The target was a WGR domain protein from Leptospira, and the sequence modelled may be one domain of it. The binder was a nanobody, a single antibody domain that reaches its target through three loops, CDR1, CDR2 and CDR3. Every structure here, and every effect on binding, was computed rather than measured, so whether any of these designs truly binds is unknown. Residues are numbered sequentially along each chain as shown.

Target sequence: MKHHLTYKDDKSDKFWNIEVSGTSFTVTYGKTGTAGQTSVKDFDTEEKCLKEVQKLLSEKLKKGYMEGEERASSAPVAKKMHRRKSRR

Starting design: DVQLVESGGGSVQAGGSLRLSCAASGKTYLIANMGWFRQAPGKEREGVAAGNDNGDYTYYADSVKGRFTVSLDNAENTVYLQMNSLKPEDTALYYCAATTVADPDYDGGFDYGYWGQGTQVTVSS

The two are predicted to dock like this:
Amino acid sequence: MKHHLTYKDDKSDKFWNIEVSGTSFTVTYGKTGTAGQTSVKDFDTEEKCLKEVQKLLSEKLKKGYMEGEERASSAPVAKKMHRRKSRR
Amino acid sequence: DVQLVESGGGSVQAGGSLRLSCAASGKTYLIANMGWFRQAPGKEREGVAAGNDNGDYTYYADSVKGRFTVSLDNAENTVYLQMNSLKPEDTALYYCAATTVADPDYDGGFDYGYWGQGTQVTVSS
């Protein structure tokens, strides 16, 4: 299960992707057009993982994120916090 | 959903050391970044040091590089700030902050959703 969300206004142009694999999910996030950062979260069961994913999706949509294509890919380029543009 | 509690603040002489701790509770399994900010009287709050849950990102303000070390203990959901060679200009209220995977960006404090109450650090000459 994969979801690609974007948010854009006068000051922000960013993405938030979530992918489920078994009992884990991976969030990739950052400025649109960059690879972003990745966070992996593990759960005891697939059911607990999926419940959390649905909750996160609901929250992001309420904040005005828009769902994109079922599968969207961007090449990762974020490596260290000291080199991230968004840390300014 | 996440609560942060700082400890370890206090008063020391210039050149001394302190270690701050920040324990997270609640939905800690969602934490993406943890870090430290500080605010001195009459100044804006500034980022001091931070790290991510993967352990492959760290940030230090230029003013503290080489003197401060941030470390994260994911098993205990605790971030530490080891402060060495303290100077009077390090005197400030130090805050622990965290993001979750829901709002994970760490870019100057705009997207930090969770903050501690702060712990005072006072460095005398």

In its modelled pose, the starting design lay across a lysine-rich face of the target built from strands and a helix. In CDR1, the backbones of binder Y29 and I31 hydrogen-bonded to target K41, the Y29 ring rested on target F43, and L30 lay against target E52. Binder K27 sat close to target K55, a pairing of like charges. In CDR2, N52 hydrogen-bonded to target Q37, D53 formed a salt bridge with target K41 and a hydrogen bond to S39, N54 bonded to the backbone of T38, and Y57 covered Q37. In CDR3, V101 sat among target F25, K41 and L56 while its backbone bonded to W16. The backbone of A102 bonded to target K60, D103 formed salt bridges with K60 and K63, P104 nestled against W16 and Y29, and D105 paired with K14. This was the first working design, and each mutant below was compared with the working design of its moment.

The first mutant carried a single CDR3 edit, Y106->V, which put a small hydrophobic side chain in place of a large aromatic one. It was predicted to improve binding, and became the working design. Y106 had made no steady contact with the target, whereas V106 rested against target K14, G30 and K31. A compact hydrophobic side chain probably suited this spot better than a large ring.

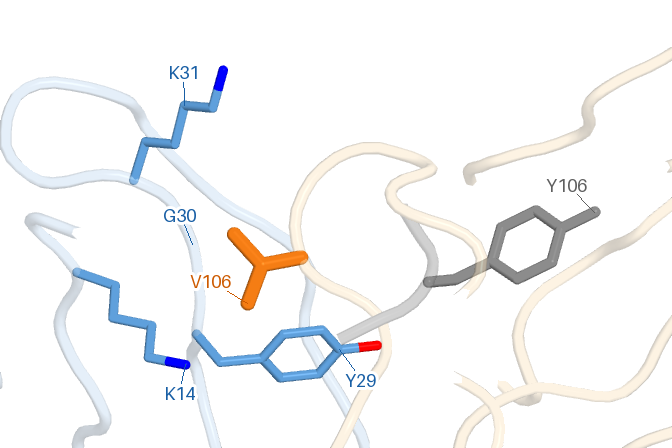
Y106->V beside target K14, Y29, G30 and K31 (blue), with the old side chain in gray and the new one in orange, the old binder being laid onto the new pose. These views use one predicted model apiece and draw its polar contacts as dashes; the text follows the consensus of the predictions, so the two can differ.

Next, Y29->S in CDR1 was joined with A102->Y in CDR3. This Y29->S/A102->Y mutant was predicted to impair binding severely, and the working design stayed as it was. Y29 had covered target F43, and the backbone of A102 had bonded to target K60. The mutant's own pose was too uncertain to show what replaced those contacts. The bulk of tyrosine at 102 may have disturbed the loop, but the pair leaves the blame unassigned.

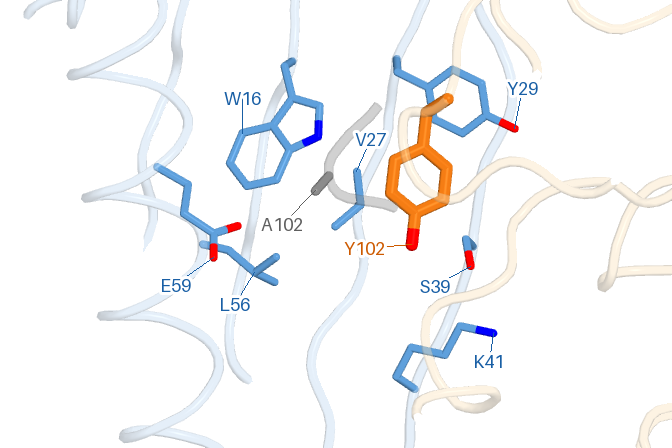
A102->Y, with the mutant laid onto the earlier design's pose, near target W16, V27, Y29, S39, K41, L56 and E59.

The I31->S/V101->Y/P104->L mutant changed one CDR1 residue and two in CDR3. Computed binding went down by a large margin, and the edits were dropped. I31 had bonded to target K41 through its backbone, V101 had sat among target F25, V27, K41 and L56, and P104 had lain against W16 and Y29. None of the replacements was placed reliably. One inference is that tyrosine was too large for the space valine had filled, though the other edits may have contributed.

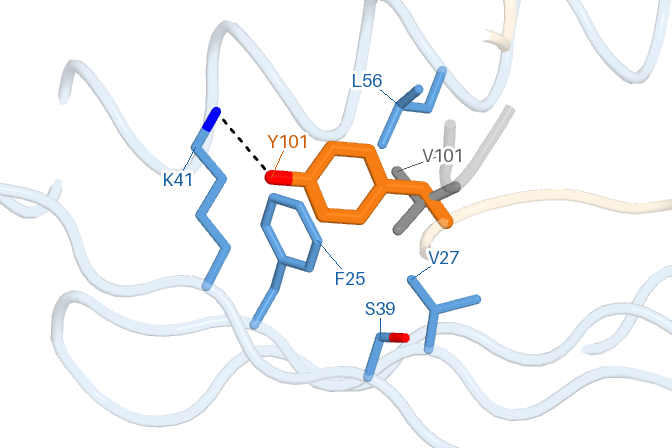
V101->Y near target F25, V27, S39, K41 and L56.

In the Y29->S/D56->S/A102->S mutant, serine entered all three loops. The combination was predicted to be highly damaging, so the working design did not change. Y29 had rested on target F43, D56 had made only slight contact with target T38, and A102 had bonded to K60 through its backbone. The new pose was not dependable enough to read. Serine is nearly as small as alanine and also has a backbone able to bond, so the contacts do not show why the loss was so large.

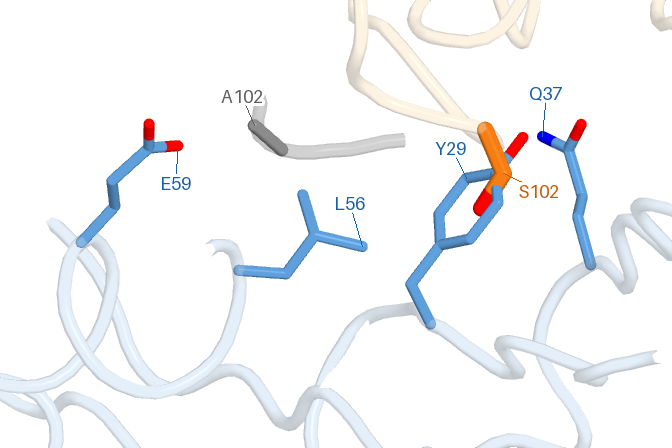
A102->S, with the mutant laid onto the earlier design's pose, near target Y29, Q37, L56 and E59.

N33->Q/D105->Y paired a CDR1 edit with a CDR3 edit. The mutant was predicted to be advantageous, a plain gain, and it became the working design. N33 had hydrogen-bonded to target Y29; Q33 bonded to target Q37 instead. D105, by then only grazing target Y29 and Q37, gave way to a tyrosine that lay against K14, Y29, G30 and K31, while V106 lost its contact with G30. The broad aromatic ring of Y105 plausibly helped, but the two edits were not separated.

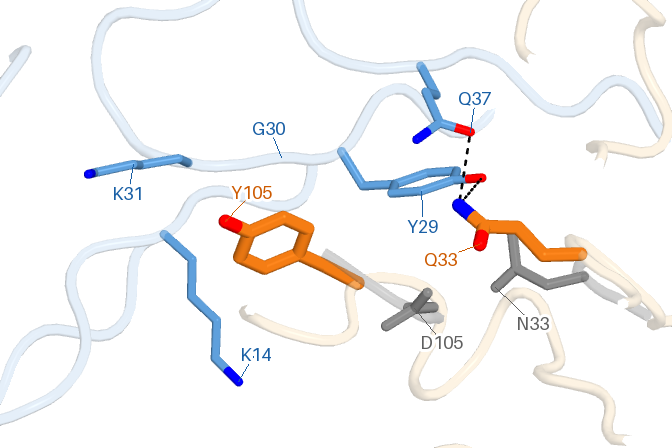
D105->Y and N33->Q near target K14, Y29, G30, K31 and Q37.

Y29->F/A32->S/Y57->H was a set of changes in CDR1 and CDR2. It was predicted to impair binding badly, and it was not carried forward. F29 kept the backbone bond to target K41 and the contact with F43, and also touched E52. S32 still brushed target Y29 and S39, and H57 still covered Q37. The losses lay elsewhere, in CDR3: D103 lost its salt bridge with target K60, and Y105 lost K14 and G30. The contacts do not reveal which edit was responsible.

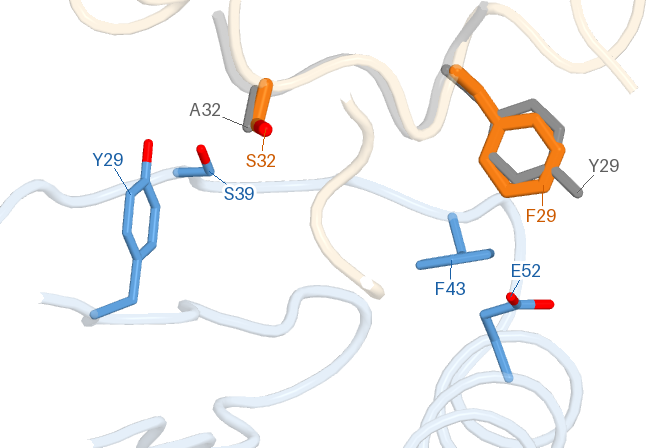
Y29->F and A32->S near target Y29, S39, F43 and E52.

The N52->S/D53->Q mutant altered neighbouring CDR2 residues. Computed binding went down sharply, leaving the working design in place. N52 had hydrogen-bonded to target Q37, and D53 had held target K41 by a salt bridge while bonding to and resting on S39. No trustworthy pose emerged for the replacements. Glutamine is neutral, so losing the charge attraction to K41 is a likely part of the cost.

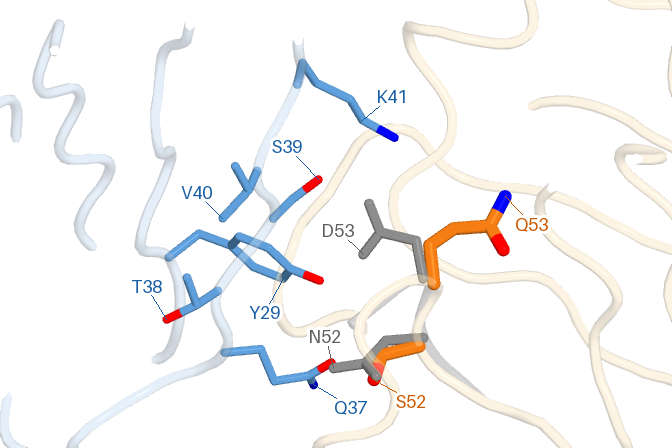
D53->Q and N52->S, with the mutant laid onto the earlier design's pose, near target Y29, Q37, T38, S39, V40 and K41.

D53->E/N54->D kept a negative charge at 53 and added another at 54. This mutant was predicted to be strongly damaging, and was set aside. D53 had contacted target K41 and S39, while N54 had touched T38 only lightly. Again the mutant's contacts could not be read with confidence. Glutamate keeps the charge of aspartate, so lost charge cannot be the reason; its extra length may have fitted poorly, unless N54->D was the cause.

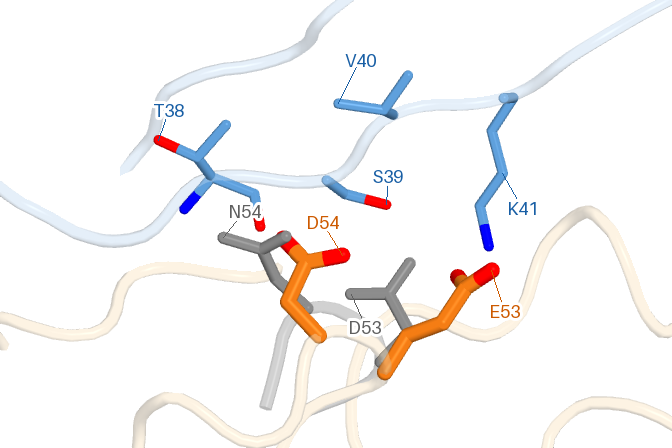
D53->E and N54->D, with the mutant laid onto the earlier design's pose, near target T38, S39, V40 and K41.

The Y29->S/V101->P/D103->N mutant combined one CDR1 edit with two in CDR3. It was predicted to impair binding greatly, and the working design stood. Y29 had bonded to target K41 through its backbone and covered F43; V101 had sat among F25, K41 and L56, with a backbone bond to W16; D103 had bridged to K60 and K63. These contacts could not be traced reliably in the mutant. Asparagine has no charge to offer the two lysines, which may explain part of the drop.

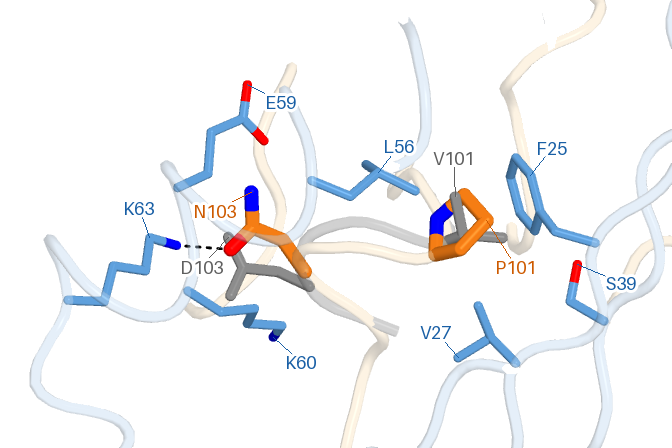
V101->P and D103->N near target F25, V27, S39, L56, E59, K60 and K63.

A102->K/D103->N/D107->I fell entirely within CDR3. Computed binding went down, again by a large margin, and none of the edits was kept. A102 had bonded to target K60 through its backbone, D103 had bridged to K60 and K63, and D107 had lightly touched K11. The model gave no firm placement for the new side chains. Together the edits removed negative charge and added positive charge opposite target lysines, a probable source of repulsion.

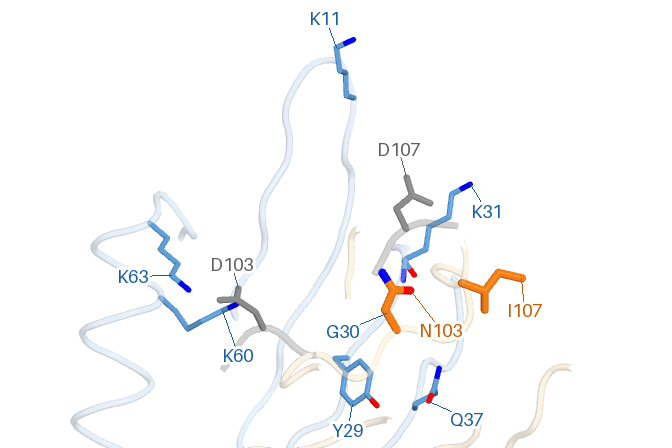
D103->N and D107->I, with the mutant laid onto the earlier design's pose, near target K11, Y29, G30, K31, Q37, K60 and K63.

Q33->S/Y105->Q revisited two positions in CDR1 and CDR3. The mutant was predicted to be severely damaging, so Q33 and Y105 remained. Q33 had hydrogen-bonded to target Q37, and Y105 had lain against K14, Y29, G30 and K31. What the new residues did was unclear from the uncertain pose. Glutamine lacks the aromatic ring of tyrosine and may have covered that patch less well, though the shorter serine could also have mattered.

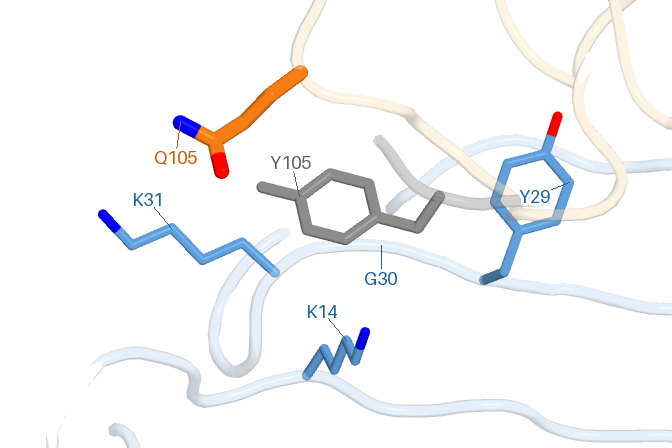
Y105->Q, with the mutant laid onto the earlier design's pose, near target K14, Y29, G30 and K31.

A32->N/D53->A/P104->S touched each of the three loops. It was predicted to impair binding heavily, and the working design was retained. A32 had only brushed target Y29 and S39, but D53 had held K41 and S39, and P104 had rested on W16 and Y29. The mutant could not be positioned with any certainty. Alanine cannot form a salt bridge with K41, which probably contributed, but the edits were not tested apart.

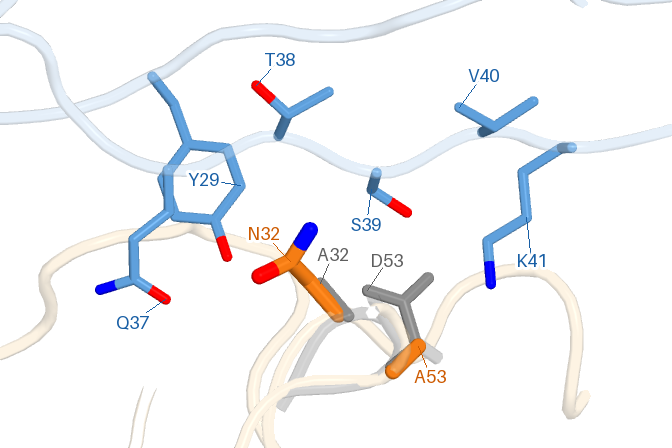
D53->A and A32->N, with the mutant laid onto the earlier design's pose, near target Y29, Q37, T38, S39, V40 and K41.

In L30->I/N54->T/P104->F, two fairly conservative edits accompanied a larger one. The mutant was predicted to be very damaging and went no further. L30 had lain against target E52, N54 had lightly touched T38, and P104 had sat against W16 and Y29. Their replacements had no dependable placement. Phenylalanine is much bulkier than proline and may have crowded this site, although the other edits cannot be cleared.

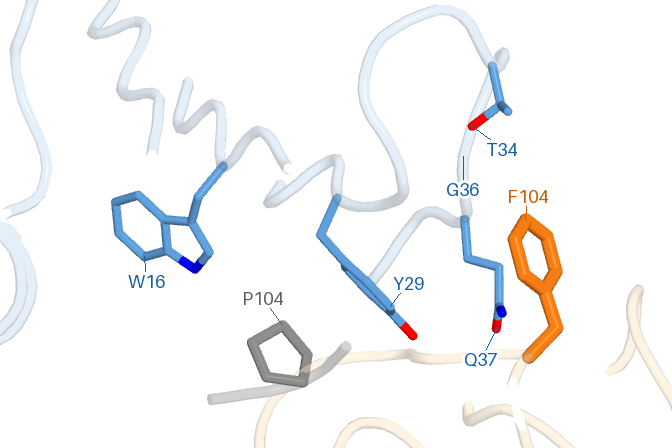
P104->F, with the mutant laid onto the earlier design's pose, near target W16, Y29, T34, G36 and Q37.

Y29->V was tested alone in CDR1. Computed binding went down greatly, and Y29 was kept. Its backbone had bonded to target K41 and its ring had covered F43; the valine mutant gave no reliable view of either contact. Because this edit stood alone, the predicted loss belongs to it. Valine is smaller and not aromatic, but its backbone could still bond, so the contacts do not fully explain the size of the effect.

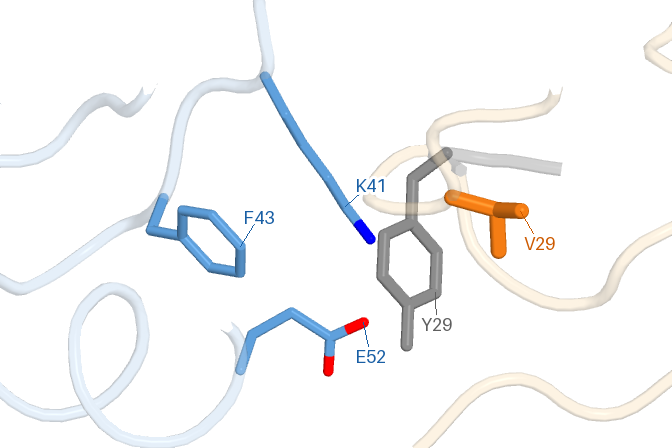
Y29->V near target K41, F43 and E52.

D53->W, also a lone edit, replaced the CDR2 aspartate with a large aromatic residue. It was predicted to impair binding by a wide margin, and D53 stayed. The aspartate had formed a salt bridge with target K41 and had both bonded to and rested on S39. Tryptophan's position could not be modelled with confidence. It is neutral and far bulkier, so it probably could not replace the charged contact with K41.

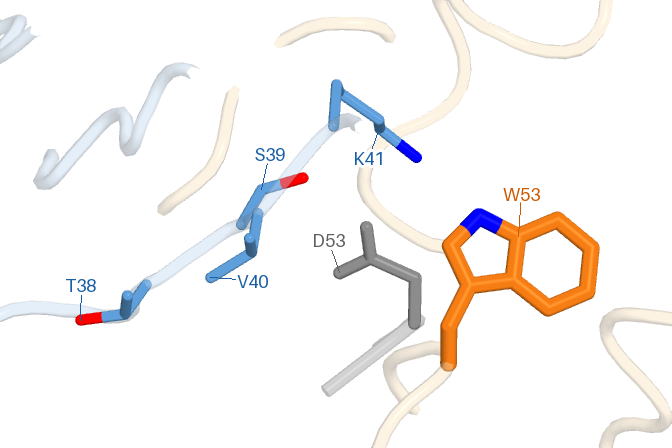
D53->W, with the mutant laid onto the earlier design's pose, near target T38, S39, V40 and K41.

L30->I/A32->R/N54->T combined two CDR1 edits with one in CDR2. The mutant was predicted to be severely damaging, and the working design was unchanged. L30 had lain against target E52, A32 had brushed Y29 and S39, and N54 had lightly met T38. No new contacts could be assigned securely. Arginine is long and charged where alanine was small and neutral, so it may not have fitted, but the trio does not isolate it.

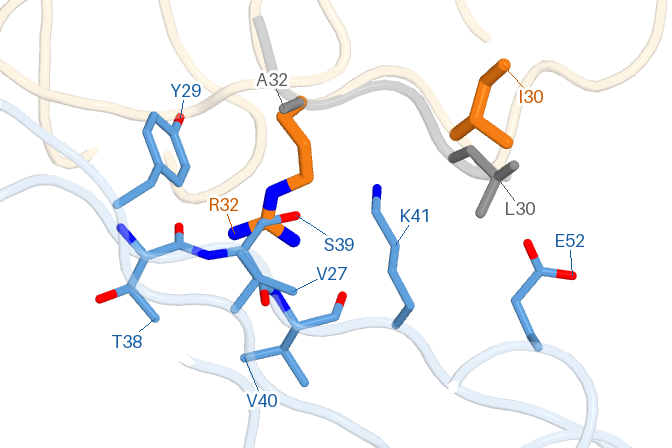
L30->I and A32->R, with the mutant laid onto the earlier design's pose, near target V27, Y29, T38, S39, V40, K41 and E52.

Y29->S/Y105->D/Y114->N removed three tyrosines, restoring the original aspartate at 105. The mutant was predicted to improve binding, a plain gain, and became the working design. S29 kept the backbone bond to target K41 but lost F43. D105 only grazed target Y29 and Q37, where Y105 had covered K14, Y29, G30 and K31. Neither Y114 nor N114 touched the target steadily. Elsewhere Q33 gained contact with target Y29, N54 with T38 and V106 with K14, while D103 lost its bridge to K60. These mixed changes do not single out a reason for the gain.

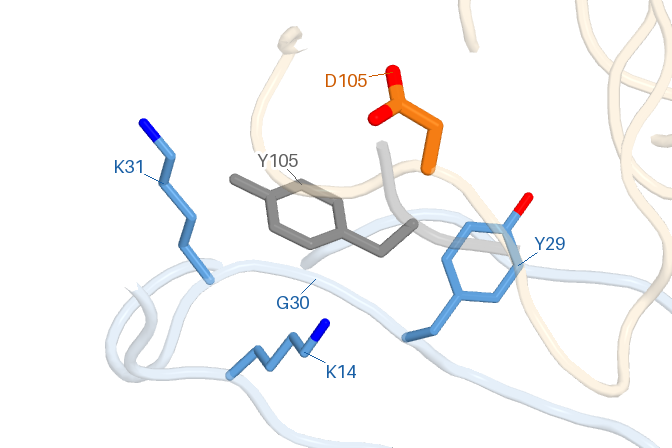
Y105->D near target K14, Y29, G30 and K31.

This last mutant was the best design overall, with predicted binding far better than that of the start. It differed from the start by Y29->S, N33->Q, Y106->V and Y114->N.

Final design: DVQLVESGGGSVQAGGSLRLSCAASGKTSLIAQMGWFRQAPGKEREGVAAGNDNGDYTYYADSVKGRFTVSLDNAENTVYLQMNSLKPEDTALYYCAATTVADPDVDGGFDYGNWGQGTQVTVSS

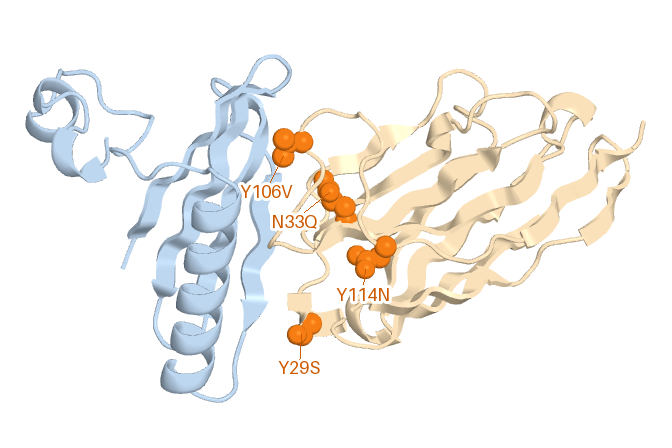
The whole final complex, with the target in pale blue, the binder in pale orange, and the side chains that differ from the start as orange spheres.

The predictions favor a binder that meets this lysine-rich face with well-placed negative charge. Position 53 is the clearest case: aspartate held target K41 and S39, and tryptophan alone was predicted to be very damaging. Glutamate, glutamine and alanine also fared badly, though always in company. At 103, aspartate faced K60 and K63, and both mutants with asparagine there lost predicted binding. Added positive charge near these lysines is best avoided, though lysine at 102 was tested only alongside other edits.

Between the charges, the surface favors compact, fitted side chains. Valine at 101 sat among target F25 and L56, and proline at 104 against W16 and Y29; every mutant changing either was predicted to be much worse, but none changed one alone. Alanine at 102 deserves the same caution. Valine at 106 has firmer support, having improved predicted binding by itself. Glutamine at 33 could reach target Q37 and arrived with a gain, shared with Y105.

Some positions depended on their surroundings. At 29, valine alone was predicted to be damaging, and serine appeared in several poor combinations, yet serine was also part of the best design, where its backbone still reached K41. At 105, both tyrosine and aspartate featured in improved designs, whereas glutamine appeared only in a poor one. Such positions are best judged again whenever their neighbours change.